# Interface mutations in a minibinder against a DUF402 domain-containing protein

The target was a DUF402 domain-containing protein, or possibly one domain of it, with this sequence: MTDSTASFVPSYYLYYDSPVKVVGTPDGGARLWRLSADDGAWKERNDLFVDVVLAVGGDVFTIDVSRFVQEVEWYRARYLSGEGPIFALYETVDAIVAVAEGERRRLTPAEQAMVHGIRRKTFVMFEEELQRAGHPGADPTLARQPGDAQSGA

Its binding site combined a helical segment with neighbouring strands and loops. The starting design was a 66-residue helical minibinder: MGMTEEEKERIIQKLFGFMFKFSQKVRELADRFKVSDEQRKKVLRIGKKFMKALLEAVKIILEQAQ

Structure prediction before any mutation:
Amino acid sequence: MTDSTASFVPSYYLYYDSPVKVVGTPDGGARLWRLSADDGAWKERNDLFVDVVLAVGGDVFTIDVSRFVQEVEWYRARYLSGEGPIFALYETVDAIVAVAEGERRRLTPAEQAMVHGIRRKTFVMFEEELQRAGHPGADPTLARQPGDAQSGA
Amino acid sequence: MGMTEEEKERIIQKLFGFMFKFSQKVRELADRFKVSDEQRKKVLRIGKKFMKALLEAVKIILEQAQ
Repeated sequence: MTDSTASFVPSYYLYYDSPVKVVGTPDGGARLWRLSADDGAWKERNDLFVDVVLAVGGDVFTIDVSRFVQEVEWYRARYLSGEGPIFALYETVDAIVAVAEGERRRLTPAEQAMVHGIRRKTFVMFEEELQRAGHPGADPTLARQPGDAQSGA
Repeated sequence: MGMTEEEKERIIQKLFGFMFKFSQKVRELADRFKVSDEQRKKVLRIGKKFMKALLEAVKIILEQAQ
């Protein structure tokens, strides 16, 4: 008996305020990675697995990959400090948001698109830096993946 | 003395694969039978206790492996 239609897809979550991803292994297993506030890297936290995948109530949210990228870069910008082009871009996003907040308005569609685009770029840059440093769990391709709706064709 | 730490880790990863599929099935059944939010929470709590017990049992077994 073959289960050829079963696929283990990556799943993305907000676990309270921190991004978490569940990723399949080639042999049909799974691993759980939680974003660290200390260095913005992925830490394998399989102790959280049951609490995340069978979460009760509204403390854990399943989110799509597009939102996950935005939440990861928001988290990194909030908890990390540093130098270089990634952090300069985080400051640019902060400035865009601060102008809107100072004027007591929401971001315009153009400003929102700019913030989202910058965060896709910083996500790729950060994940690539993690890969070069030998950190496991990084995947810069997540910022370039289309949403699930396009897989139906 | 036959099982490396890498092999034990792979077995745990496989158990997590099962747990993920189990969680998806539980949620699918709850949706299909249109259970109330309260019943859904109860089912998820029961499922969580089951999976934690299973994980602990497997860890004990692997701790005894040579």

The target's helical segment presented hydrophobic F49, V50, V53 and L54 beside acidic D51, followed by A55 and V56 in a loop. Target residues D27 to R31 formed another part of the site. All structures and changes in binding described here were predicted by computation, and none was observed experimentally. Each round mutated the current lead, initially the starting design, and was judged against it.

## Round 1: R27F/M51F

Binder R27, on the first helix, hydrogen-bonded to the backbone of target V53 and A55, while M51, on the second, lay against target V50 and L54. Next to the current lead, the R27F/M51F variant was predicted to bind far worse. It had no reliable pose and was discarded. Phenylalanine cannot replace arginine's hydrogen bonds, a plausible cause, although this round did not separate the mutations.

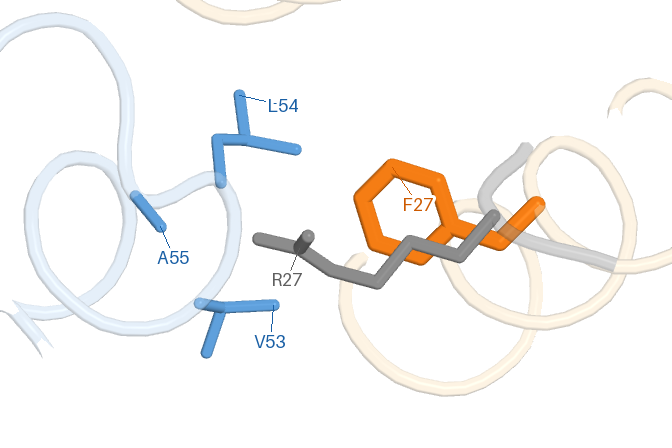
R27F near target V53, L54 and A55, with the old side chain in gray, the new one in orange and target residues in blue. In every panel, a dashed line is a polar contact in that particular model; only those that persist from model to model count as bonds in the text.

## Round 2: K48L

On the binder's second helix, K48 touched target V50 and formed a salt bridge with D51. When K48L was applied, predicted binding fell sharply. The variant could not be placed with confidence and was dropped. Leucine offered hydrophobic surface without charge, suggesting that lysine suited the acidic edge of this patch better.

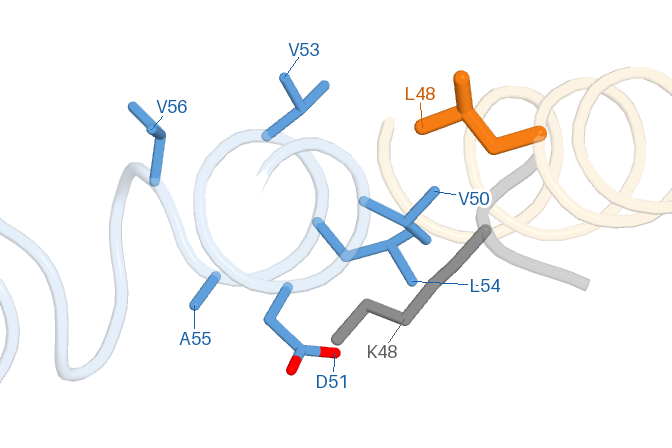
K48L beside target V50, D51 and V53 to V56.

## Round 3: S23V/M51F

Binder S23, on the first helix, rested against target V53 and L54, and M51 against V50 and L54. S23V/M51F left the binder's computed potency about the same, so the lead stood. V23 kept serine's partners, F51 retained only L54, and binder R27 lost its hydrogen bond to target A55. The tolerance of M51F here pointed to R27F as the likelier problem in round 1.

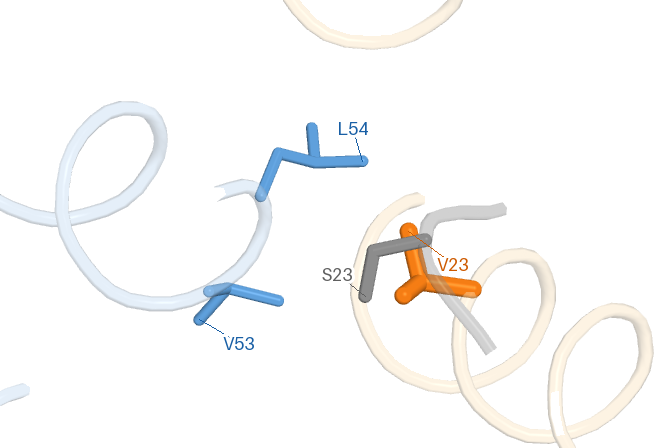
S23V beside target V53 and L54.

## Round 4: R45Q

R45, on the binder's second helix, contacted target V56. With R45Q, the modelled binder held the target about as firmly, and the lead was unchanged. Glutamine still reached V56, so this contact apparently needed no positive charge.

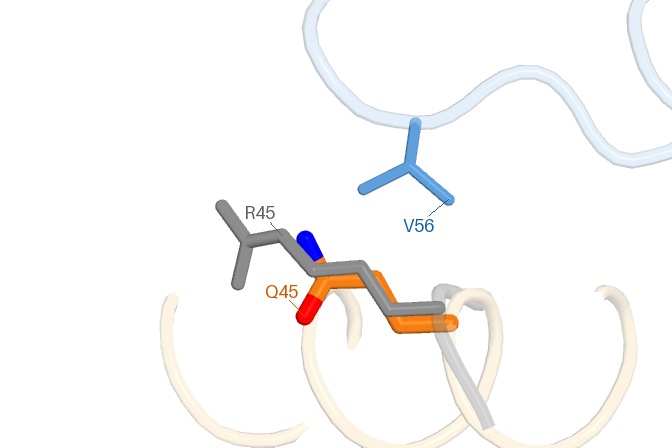
R45Q next to target V56.

## Round 5: L44K

Neighbouring binder L44 also leaned on target V56. Compared with the current lead, the L44K variant was predicted to bind worse and was rejected. Lysine touched target L54 and V56 and hydrogen-bonded to the A55 backbone. However, binder M19 lost target V50, and binder S23 and R27 both lost their interactions with V53. The local gains seemed to come at the expense of the first helix's fit.

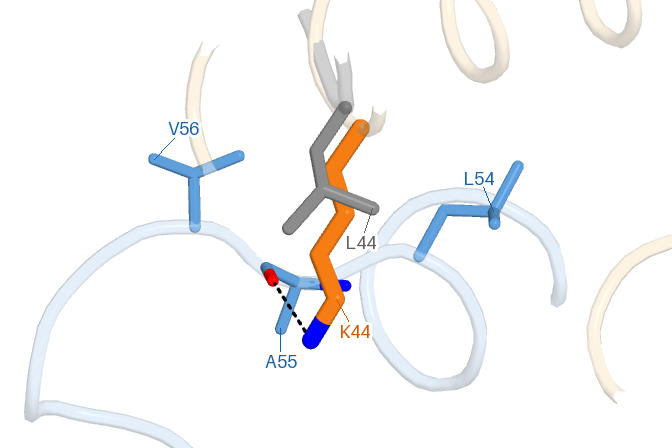
L44K among target L54, A55 and V56.

## Round 6: F16S/R27V

The ring of binder F16, on the first helix, met target A30, N46 and F49, while R27 bonded to the target backbone. When F16S/R27V was introduced, computed binding dropped steeply. No dependable pose emerged, and the pair was discarded. Loss of aromatic packing, of hydrogen bonding, or of both could have been responsible.

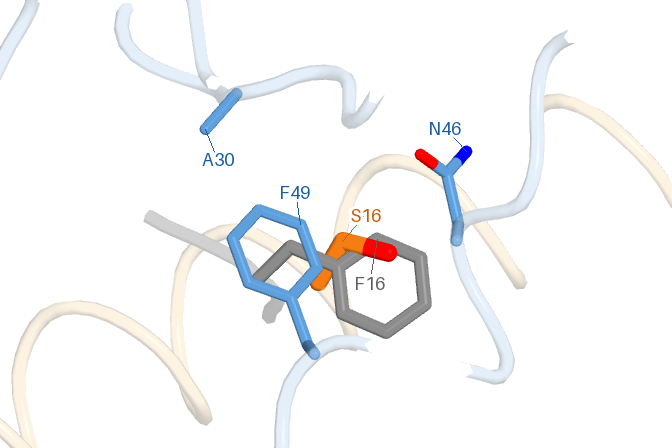
F16S beside target A30, N46 and F49.

## Round 7: K14N/G17H

On the binder's first helix, K14 lay against target D27, and G17 grazed G28, G29 and A30. K14N/G17H rendered the binder far less potent in the prediction and was not kept. Its placement was uncertain. Histidine may have crowded the target strand, or asparagine may have removed a useful charge near D27.

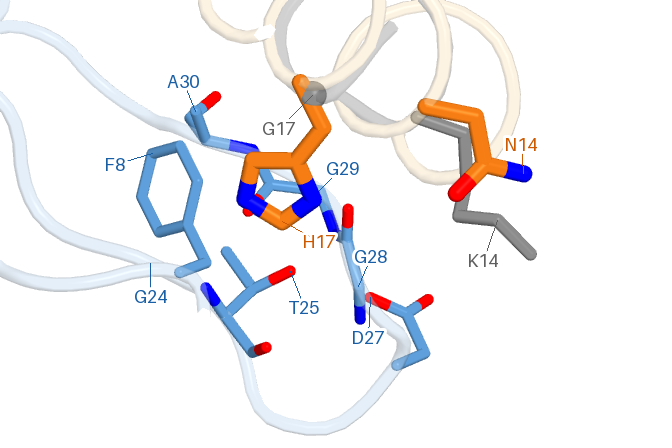
G17H and K14N, with the variant laid onto the earlier design's pose, near target F8, T25 and D27 to A30.

## Round 8: K14I/R27F

Binder K14 adjoined target D27, and binder R27 donated hydrogen bonds to target V53 and A55. With K14I/R27F, the binder was expected to hold the target far less firmly. It lacked a credible pose and was set aside. The result again fitted a need for arginine at position 27, though K14I could have contributed.

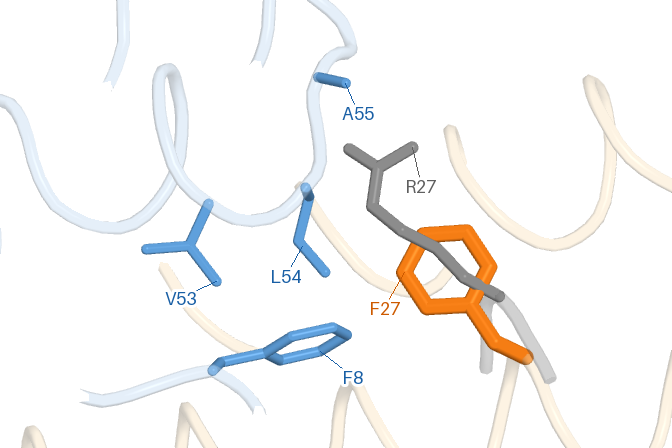
R27F with target F8, V53, L54 and A55.

## Round 9: F22K/M51L

Binder F22 and M51 converged on target L54 from different helices, with M51 also touching V50. Against the current lead, the F22K/M51L variant was predicted to bind far worse. Its geometry remained unresolved, and it was dropped. Since position 51 had accepted another hydrophobic residue, placing lysine's charge near L54 was the more likely fault.

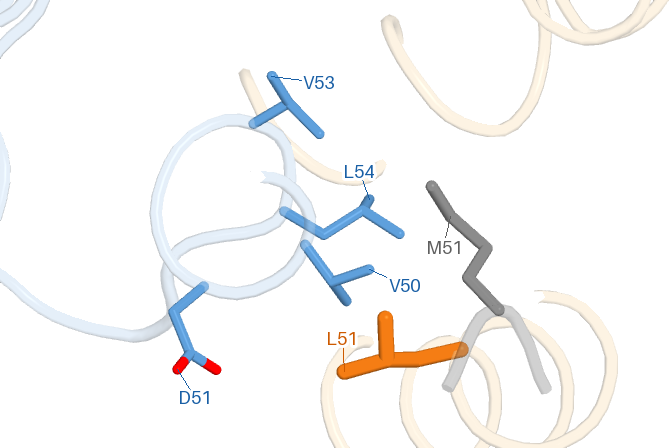
M51L, with the variant laid onto the earlier design's pose, near target V50, D51, V53 and L54.

## Round 10: F20A/F22I

F20, on the binder's first helix, nestled among target F8, S11, V22, F49 and V53, while binder F22 met L54. When F20A/F22I was applied, predicted binding went down, and the lead stood. A20 reached only F8, and I22 had no steady target contact. Binder M19, S23 and R27 also lost target V50, V53 and A55, respectively. The smaller side chains probably left this largely hydrophobic surface poorly filled.

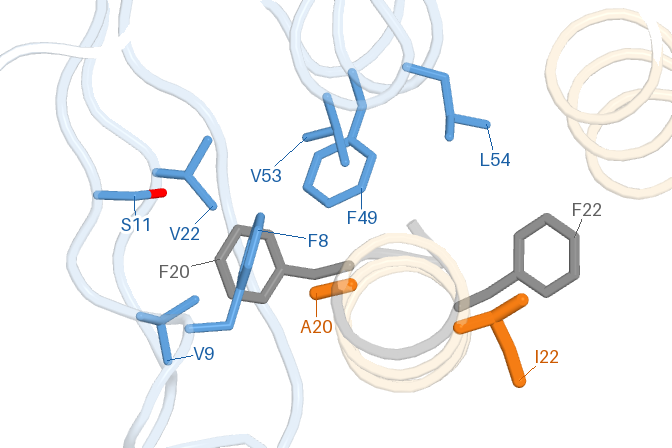
F20A and F22I among target F8, S11, V22, F49, V53 and L54.

## Round 11: R27L

Binder R27, which bonded to the backbone of target V53 and A55, was now mutated alone. R27L made the modelled binder far less potent. The variant had no trustworthy pose and was rejected. This isolated the importance of position 27, probably because backbone carbonyls need hydrogen-bond donors that a hydrocarbon side chain lacks.

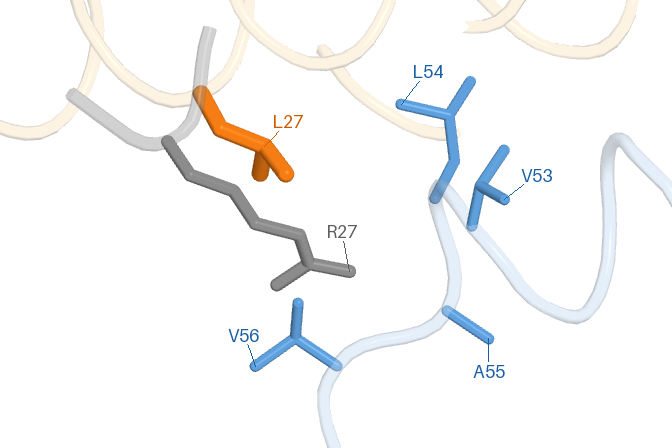
R27L beside target V53 to V56.

## Round 12: L44D

Binder L44 made a hydrophobic contact with target V56. With L44D, the binder was predicted to hold the target less firmly, and leucine stayed. Aspartate still touched V56, but binder M19, S23 and R27 lost target V50, V53 and A55, respectively. Opposite charges had now caused similar disturbances, suggesting that this position preferred a nonpolar residue.

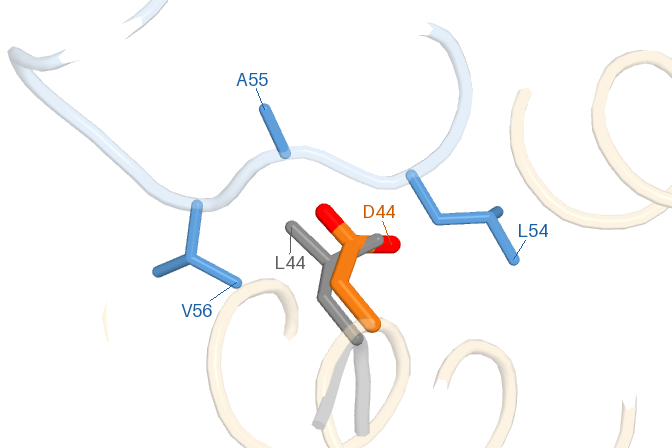
L44D near target L54, A55 and V56.

## Round 13: G17D/R45N

Binder G17 skimmed target G28 to A30, and R45 touched target V56. Next to the current lead, the G17D/R45N variant was computed to bind worse. It could not be positioned reliably and was discarded. Given the tolerance of R45Q, suspicion fell on aspartate, which would bring bulk and negative charge close to the target strand.

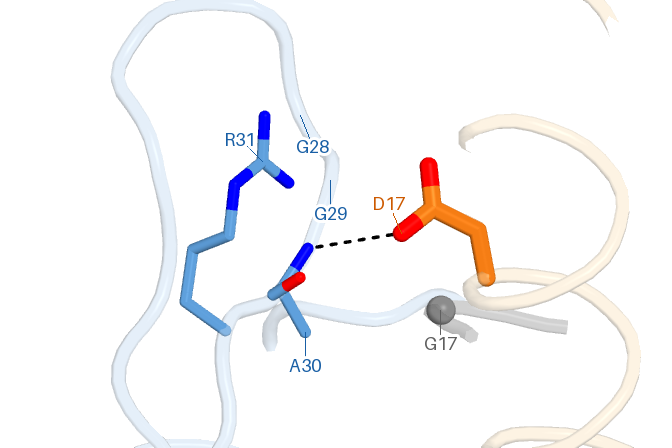
G17D alongside target G28 to R31.

## Round 14: F16Y/G17A

Binder F16 sat against target A30, N46 and F49, while G17 only brushed the target strand. When F16Y/G17A was applied, predicted binding went up, and the variant became the current lead. Y16 preserved the ring's contacts, and A17 settled against target G29. A methyl group may have filled a gap too tight for histidine or aspartate, and alanine also favors helices more than glycine does. Neither mutation could be credited alone.

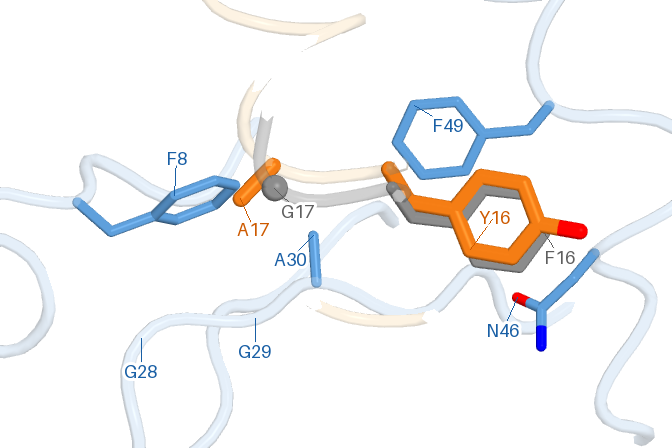
F16Y and G17A with target F8, G28 to A30, N46 and F49.

## Round 15: K21W

K21, on the binder's first helix, had no persistent target contact. K21W left predicted potency essentially unchanged and was not adopted. Tryptophan likewise found no steady partner, and binder M51 lost target V50. Extra bulk at this position apparently offered little.

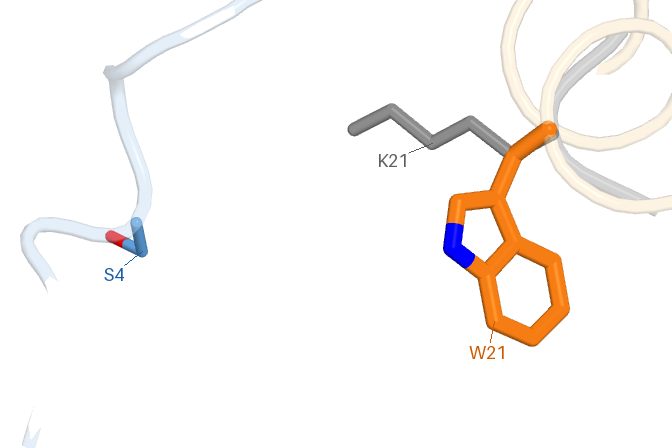
K21W with target S4.

## Round 16: M19V/G47F

Binder M19, on the first helix, contacted target F49 and V50, while G47, on the second, scarcely reached L54. With M19V/G47F, the modelled binder held the target more firmly, and both mutations were carried forward. V19 kept only F49, and F47 still merely grazed L54, so the contacts did not explain the gain. Improved packing between the binder's helices was one possibility.

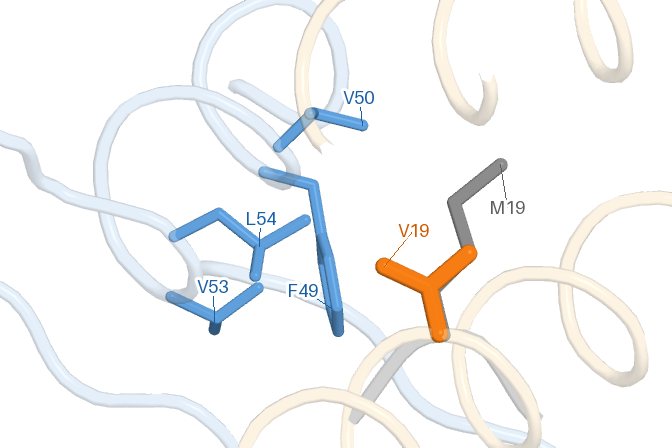
M19V beside target F49, V50, V53 and L54.

## Round 17: Y16N/K48W

In the current lead, Y16 touched target A30, N46 and F49 and hydrogen-bonded to the N46 backbone. Binder K48 lay across target V50 and L54, forming a salt bridge with D51. Relative to that lead, the Y16N/K48W variant was predicted to bind far worse and was rejected. The binder adopted a different pose, with N16 on target M114 and W48 against I96, V99, E111 and M114, hydrogen-bonding to E111. Replacing interface residues on both helices probably undermined the original arrangement.

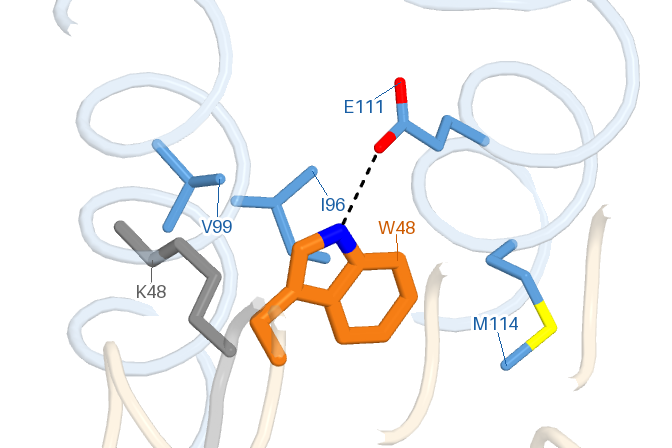
K48W near target I96, V99, E111 and M114, with the old binder laid onto the new pose.

## Round 18: A30F

The binder's own A30, on its first helix, made no steady contact with the target. When A30F was introduced, computed binding rose, and this variant became the current lead. F30 had no lasting target contact either, leaving the gain unexplained by the interface. The ring may have stabilized the binder itself.

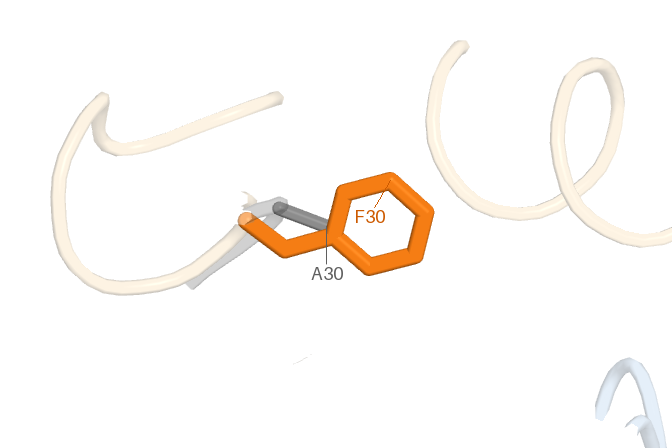
A30F on the binder, with no target residue close enough to be drawn.

## Round 19: K21W/D37P

Neither binder K21 nor D37, on the second helix, consistently touched the target. K21W/D37P rendered the binder neither appreciably more nor less potent in the prediction, so the lead was retained. Neither new residue engaged the target steadily, which probably accounted for the tolerance.

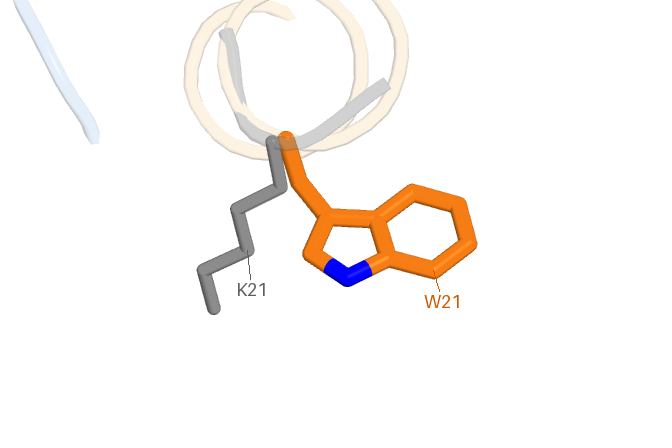
K21W on the binder, with no target residue near enough to be shown.

## The final design and the target's preferences

The best design carried F16Y/G17A/M19V/A30F/G47F. It had a confidently modelled interface and was predicted to bind far better than the starting design. Its sequence was: MGMTEEEKERIIQKLYAFVFKFSQKVRELFDRFKVSDEQRKKVLRIFKKFMKALLEAVKIILEQAQ

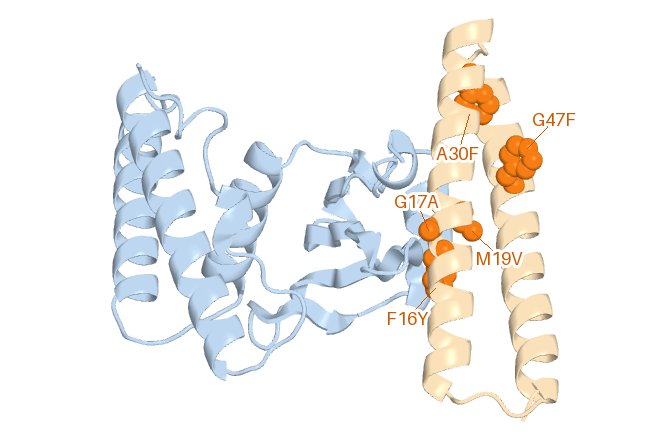
The whole final complex, with the target in pale blue, the binder in pale orange and side chains that differ from the start as orange spheres.

The predictions favored a hydrophobic centre bordered by specific polar contacts. On the binder, this meant aromatic residues at 16 and 20 around target F49, a small alanine at 17 against G29, and a nonpolar residue at 44 against V56. Hydrophobic residues at binder positions 22 and 51 also appeared suitable. Arginine at 27 supplied hydrogen bonds to the backbone of target V53 and A55. Lysine was favored at 48, although in the final design it lay against target V50 and L54 while binder K52, never mutated, held the salt bridge to D51. Binder F30 and the V19/F47 pair helped without adding target contacts, whereas positions 21, 23, 37 and 45 each tolerated a substitution.

The predictions argued against hydrophobic replacements for binder R27 or K48 and against either charge at 44. Less directly, because the evidence came from paired mutations, they also disfavored removing the rings at 16 and 20, placing a bulky or acidic residue at 17, and introducing lysine at 22.